# Mutating a Minibinder Against an AsnC/Lrp Ligand-Binding Domain

The binder covers a surface made of an exposed β-strand edge, the helix beside it and both ends of the target chain. The target is an AsnC/Lrp transcription regulator ligand-binding domain protein from the TACK group of archaea.

Target sequence: MLKVSGLISACVLIRAERGRFKEVVEEMGRFEGVKDVFAVLGRFDVVVDLEAPSMEDLTKTAFKMGNMAGVVFTETLVEAKVKG

Starting minibinder, 75 residues: MALEEAKEIFAEFVEIVLKVAEEMGFTVEVVDPEASEVRIVDESGENETEARLKPRLEESGDVLLLSIGSKRKRR

A model of the two together, with the target as the first chain:
Amino acid sequence: MLKVSGLISACVLIRAERGRFKEVVEEMGRFEGVKDVFAVLGRFDVVVDLEAPSMEDLTKTAFKMGNMAGVVFTETLVEAKVKG
Amino acid sequence: MALEEAKEIFAEFVEIVLKVAEEMGFTVEVVDPEASEVRIVDESGENETEARLKPRLEESGDVLLLSIGSKRKRR
Repeated sequence: MLKVSGLISACVLIRAERGRFKEVVEEMGRFEGVKDVFAVLGRFDVVVDLEAPSMEDLTKTAFKMGNMAGVVFTETLVEAKVKG
Repeated sequence: MALEEAKEIFAEFVEIVLKVAEEMGFTVEVVDPEASEVRIVDESGENETEARLKPRLEESGDVLLLSIGSKRKRR
């Protein structure tokens, strides 16, 4: 069960279109649950720390980010503990 | 085994993601849920988006990394 008593944390890795980096960074900061936005080097241009009250809300935000103009691709990462 | 539990966790993750995709108006096509990879495709023509769901079990076997990959598709 993907259920926690508090907020669910995720990391969103984003590749922006050439020339739209600043626009993407600004817009990412406006999404609900975004804690921080970082510029990075490598395969991705932007890293977003995201929190949400549920997996449903996290997923909605992830899809909204992926559909945003100026975004080429995203990768949203969530860790789940495997019961031992 | 940890692998079987990881598959159950991934299946629950997929269910949630598919539910949300449908609520947001995506036309959902699930390609291969049994290969530990699910592809969600918007075929409406207005939303040129492709999303992929993947699990990765860490080497320790204690942590499952769940991902939603999203890519805008050009026609």

The binder's fourth strand pairs with the target backbone from Val72 to Val82, while its first helix lies across target Met55, Thr59 and Phe63. All structures and binding effects described here are computed, not measured. Each mutation is made in the baseline, the best design so far, and compared with it.

## 1. Ile9Glu

The Ile9Glu variant is predicted to be a worse binder than the starting design. In the binder's first helix, Ile9 rests against target Leu2 and Val82, whereas glutamate only grazes target Ala80 and Lys81. Binder Glu12 and Phe13 also lose touch with target Leu2. A charged group probably suits this nonpolar patch poorly, and Ile9 stays.

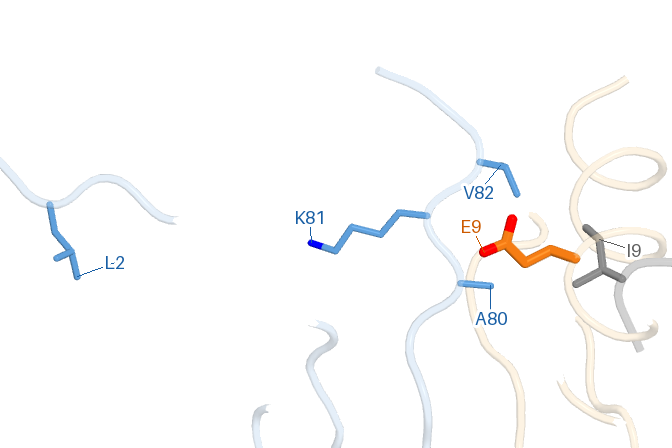
Ile9Glu near target Leu2 and Val82, with the old side chain in gray, the new one in orange and target residues in blue. These views use one predicted model apiece and draw its polar contacts as dashes; the description keeps to bonds found in a majority of the models.

## 2. Ser70Thr

With Ser70Thr, the target is expected to be held more tightly. This fourth-strand position keeps its backbone hydrogen bond to target Thr74, and threonine adds further hydrogen bonding to that residue, along with packing against target Gly66. Glycine leaves room on a helix surface, which the extra methyl group plausibly helps fill. This design becomes the baseline.

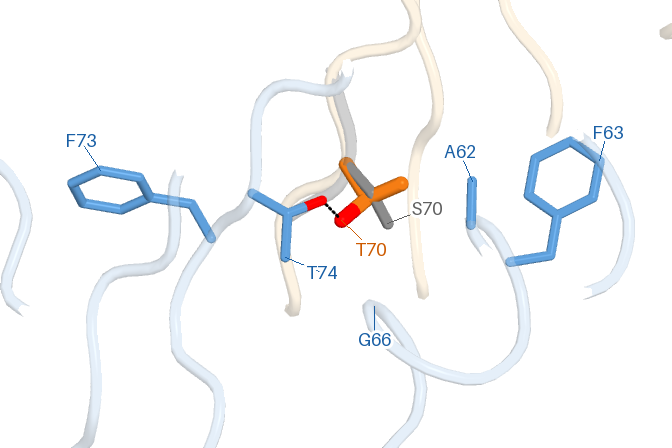
Ser70Thr beside target Gly66 and Thr74.

## 3. Thr70Phe

The Thr70Phe variant's predicted affinity falls sharply. The ring reaches target Phe63 and Asn67 as well as Gly66, but only the backbone bond to target Thr74 survives. Farther away, binder Glu5 loses target Val82 and Lys83. The ring may be too bulky to fit without shifting the binder, and Thr70 is kept.

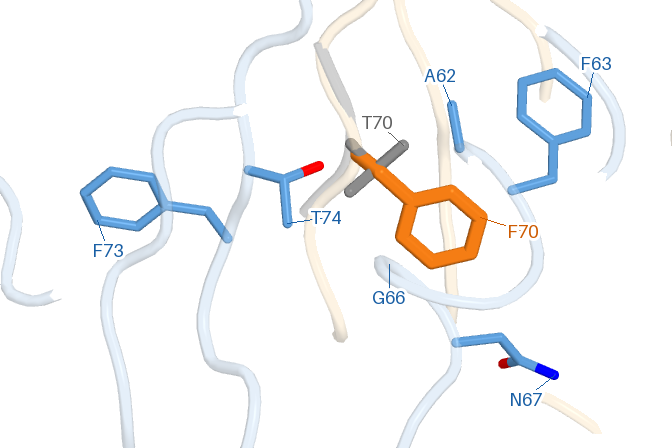
Thr70Phe among target Phe63, Gly66, Asn67 and Thr74.

## 4. Leu57Gly

The Leu57Gly variant is modelled as a worse binder than the baseline. Leu57, in the binder's third strand, only brushes target Val82, and glycine makes no lasting contact. Binder Arg56 even gains a salt bridge to target Glu75, so the contacts explain little. Flexible glycine may destabilize the binder's own sheet. Leu57 remains.

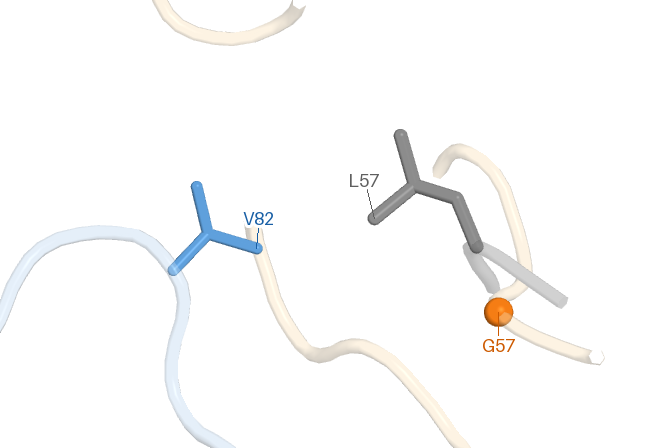
Leu57Gly near target Val82.

## 5. Phe13Leu

Should Phe13Leu be adopted, the predicted hold on the target is far weaker. Leucine at this first-helix position still meets target Met55 and adds target Leu2, but binder Glu5 parts from target Val82 and Lys83. The larger aromatic side chain may be needed to seat the helix. The baseline keeps Phe13.

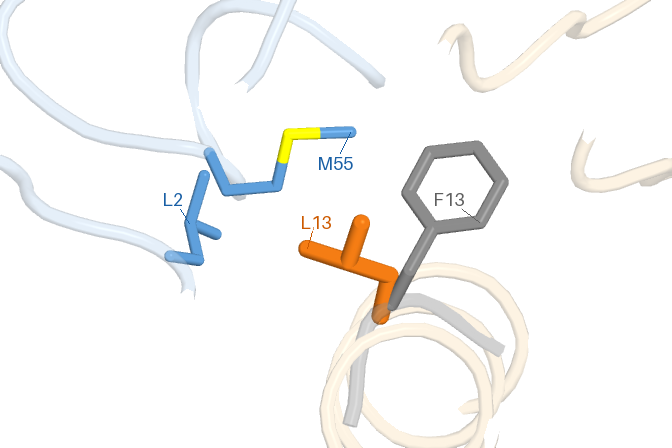
Phe13Leu with target Leu2 and Met55.

## 6. Thr70Gly

The Thr70Gly variant's computed affinity decreases. Glycine merely skims target Val72, Phe73 and Thr74, giving up the packing against target Gly66 and even the backbone bond to Thr74. New contacts made by binder Phe13 do not compensate. A side chain here probably both fills space and steadies the strand, and threonine is retained.

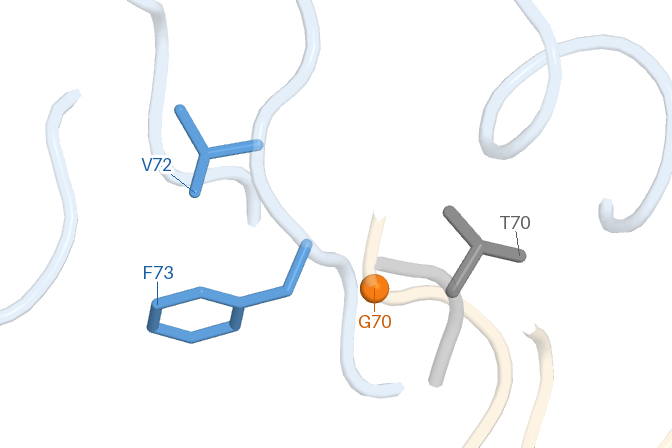
Thr70Gly near target Val72 and Phe73, with the old binder superimposed on the new pose.

## 7. Leu64Phe

Against this target, Leu64Phe gives a poorer predicted binder than the baseline. This fourth-strand residue keeps its backbone bond to target Ala80, and the ring gains contact with target Val82. However, binder Ile9 loses that same valine, and binder Glu5 loses target Lys83. The ring seems to compete with the binder's helix for the target's tail. Leu64 stays.

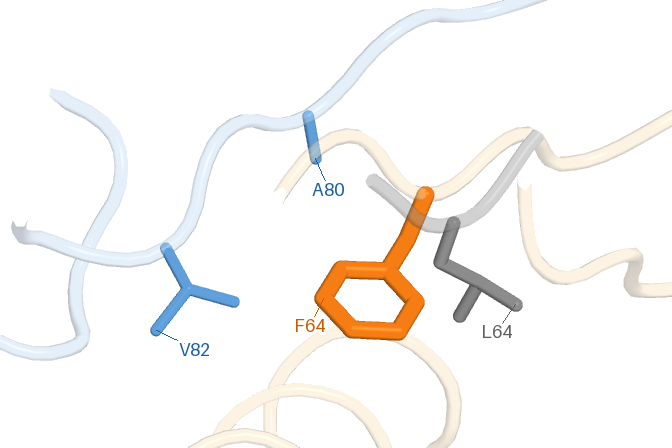
Leu64Phe beside target Ala80 and Val82.

## 8. Thr70Leu

With Thr70Leu, the target is predicted to be held about equally tightly. Leucine preserves the backbone bond to target Thr74 and the contact with target Gly66, trading threonine's additional hydrogen bond for packing against target Phe63. Moderate bulk thus appears to matter more than a hydroxyl group. With no clear gain, the baseline is unchanged.

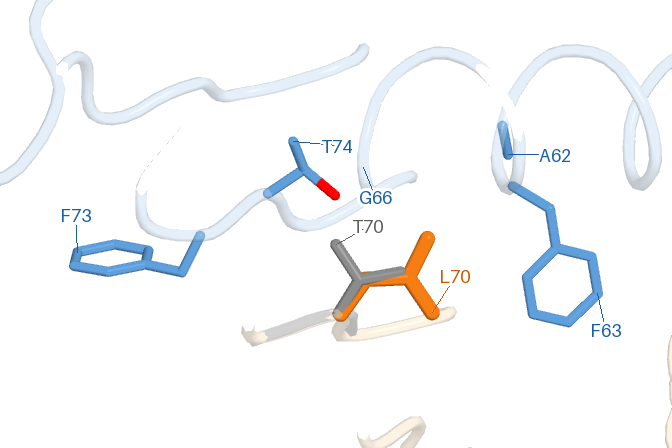
Thr70Leu with target Phe63, Gly66 and Thr74.

## 9. Val17Arg

The Val17Arg variant's predicted affinity drops steeply. Val17, in the binder's first helix, sits against target Thr59 and Phe63. The arginine variant cannot be placed reliably on the target, so its contacts are unknown. A long, charged side chain presumably fits badly in this close, largely nonpolar space. Val17 is kept.

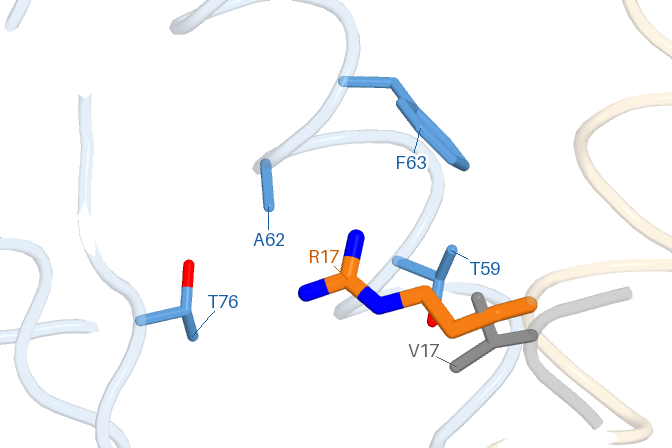
Val17Arg near target Thr59, Ala62, Phe63 and Thr76.

## 10. Val20Lys

The Val20Lys variant is computed to be a far worse binder than the baseline. One helical turn along, binder Val20 touches target Glu56, Thr59, Lys60 and Phe63. Lysine retains only Glu56 and Thr59, and forms no salt bridge with the glutamate. Lost nonpolar packing, perhaps with repulsion from target Lys60, is a likely cause. The mutation is dropped.

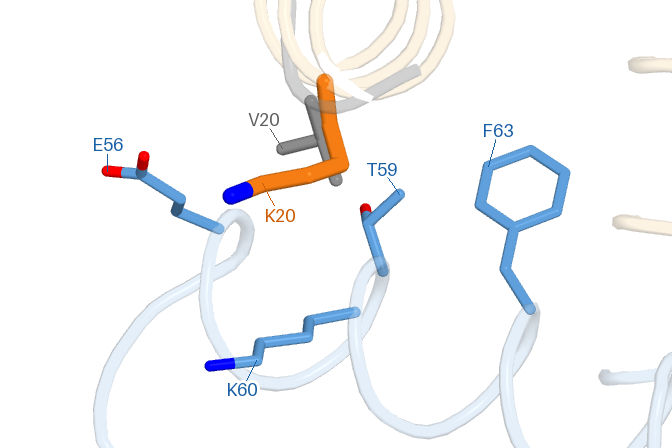
Val20Lys with target Glu56, Thr59, Lys60 and Phe63.

## 11. Val17Tyr

Should Val17Tyr be adopted, the target is expected to be held much more weakly. Tyrosine meets target Thr59 and Phe63, as valine does, but contacts change along the helix: binder Val20 loses target Glu56 and Thr59, and binder Ile9 loses target Val82. Taken with the arginine result, this suggests there is room only for a compact side chain. Valine remains.

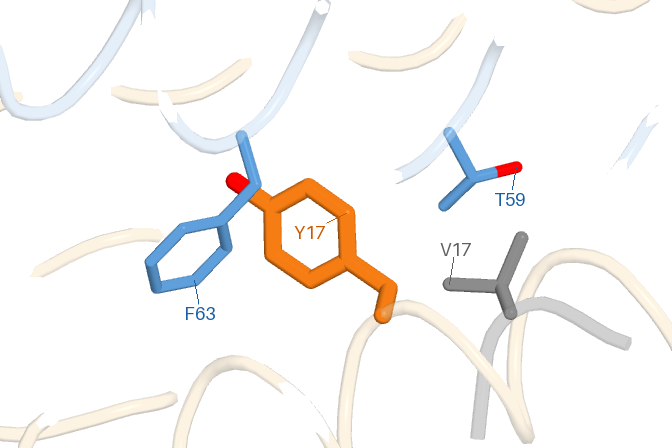
Val17Tyr beside target Thr59 and Phe63.

## 12. Gly69Leu

The Gly69Leu variant's predicted affinity increases. Glycine in the binder's fourth strand scarcely reaches target Thr74 and Glu75, whereas leucine lies against target Phe73 and Glu75. Binder Glu48 and Thr49 also gain backbone hydrogen bonds to target Asn67, although binder Leu65 and Lys71 lose some packing. Leucine probably helps both by covering the target's aromatic ring and by favoring strand geometry. This design, which also carries Thr70, becomes the baseline.

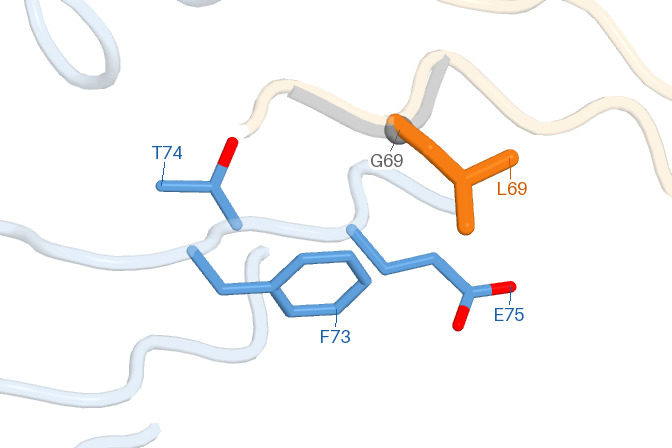
Gly69Leu with target Phe73, Thr74 and Glu75.

## 13. Ser67Leu

The Ser67Leu variant is predicted to bind less well than the new baseline. Binder Ser67, also in the fourth strand, touches target Glu75 and hydrogen-bonds to it. Leucine shows a backbone bond to target Thr76 instead, and the backbone bonds to target Asn67 disappear. A small hydroxyl-bearing residue is probably the better partner for the carboxylate. Ser67 stays.

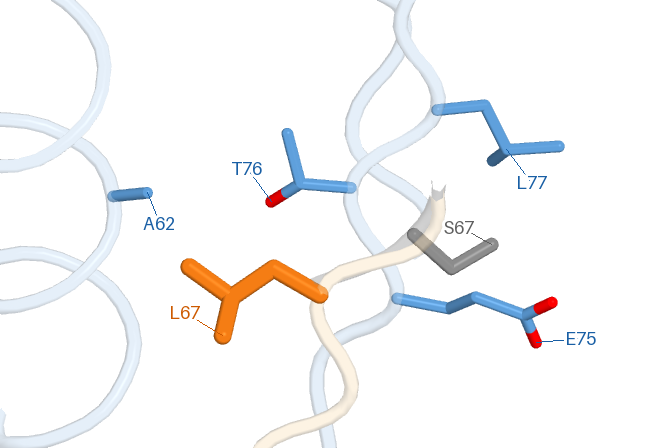
Ser67Leu near target Glu75, Thr76 and Leu77.

## 14. Leu64Asn

With Leu64Asn, the modelled hold on the target is far weaker. The backbone bond to target Ala80 persists, yet farther along the strand binder Ser67 loses target Glu75. Asparagine is polar and a poor strand former, so it may unsettle the pairing. Since phenylalanine also fares worse, the site seems to prefer a medium-sized aliphatic residue. Leucine is retained.

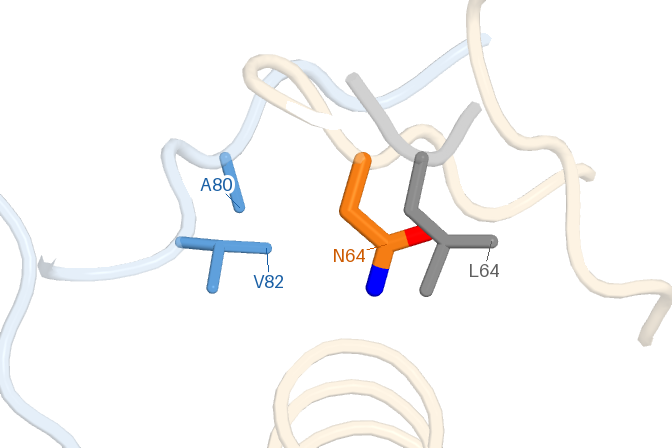
Leu64Asn beside target Ala80 and Val82.

## 15. Gly61Phe

The Gly61Phe variant's computed affinity decreases greatly. Binder Gly61, in the loop before the fourth strand, makes only glancing contact with target Val82, and phenylalanine finds no stable partner. Binder Ile68 loses target Thr59, and binder Leu69 loses target Phe73. The turn may need backbone angles that glycine adopts most easily. The baseline keeps Gly61.

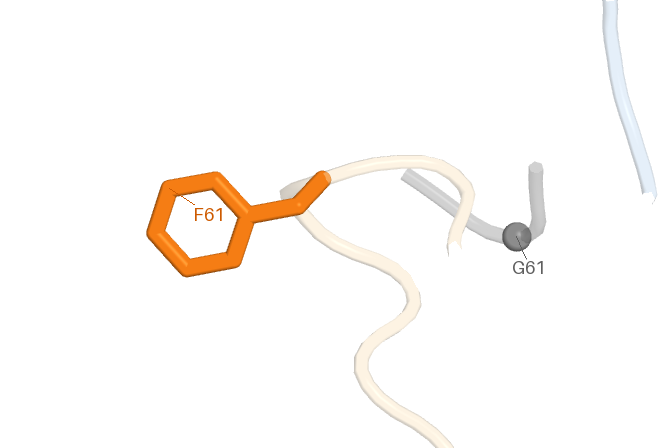
Gly61Phe, with the old binder superimposed on the new pose and no target residue near enough to draw.

## 16. Phe26Leu

The Phe26Leu variant is a weaker predicted binder than the baseline. In the loop after the binder's first helix, either residue touches target Phe63, but with leucine, binder Glu48 and Thr49 lose their backbone bonds to target Asn67. The larger ring may brace this side of the binder. Phe26 is kept.

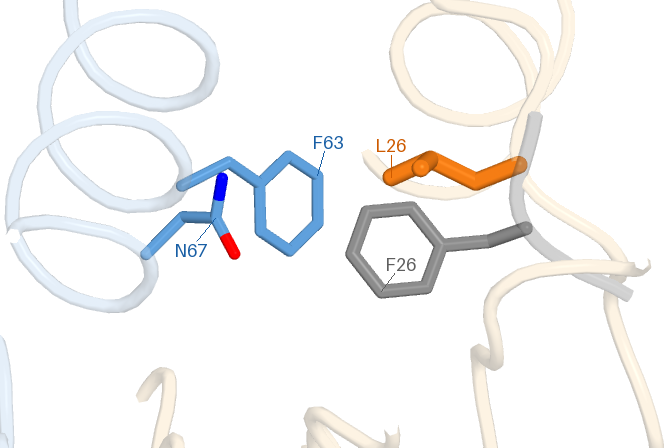
Phe26Leu near target Phe63 and Asn67.

## What the target wants from a binder

The best design combines Ser70Thr and Gly69Leu. It is predicted to bind far better than the starting design, and its interface is modelled with confidence.

Final sequence: MALEEAKEIFAEFVEIVLKVAEEMGFTVEVVDPEASEVRIVDESGENETEARLKPRLEESGDVLLLSILTKRKRR

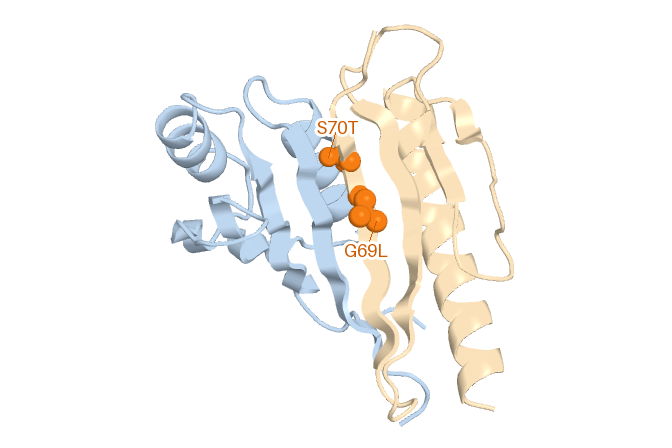
The final complex, with the target in pale blue, the binder in pale orange and the side chains of binder Leu69 and Thr70 as orange spheres.

The predictions favor a binder strand that pairs with the target's exposed edge through the backbones of binder Asp62, Leu64, Leu66, Ile68, Thr70 and Arg72. Along that strand, they favor leucine at position 64, serine at 67 facing target Glu75, and leucine at 69 covering target Phe73. Position 70, opposite target Gly66, does best with a medium-sized side chain, either threonine or leucine.

On the binder's helix and the loop after it, the predictions favor nonpolar residues matched to the available space: Ile9 against target Val82, compact Val17 and Val20 around target Thr59, and aromatic Phe13 and Phe26 against target Met55 and Phe63, respectively.

They disfavor charged residues at binder positions 9, 17 and 20, aromatic rings at 17, 64 and 70, and glycine at the strand positions tested. They also favor preserving binder Leu57 and Gly61, which hardly meet the target but probably support the fold that presents the interface.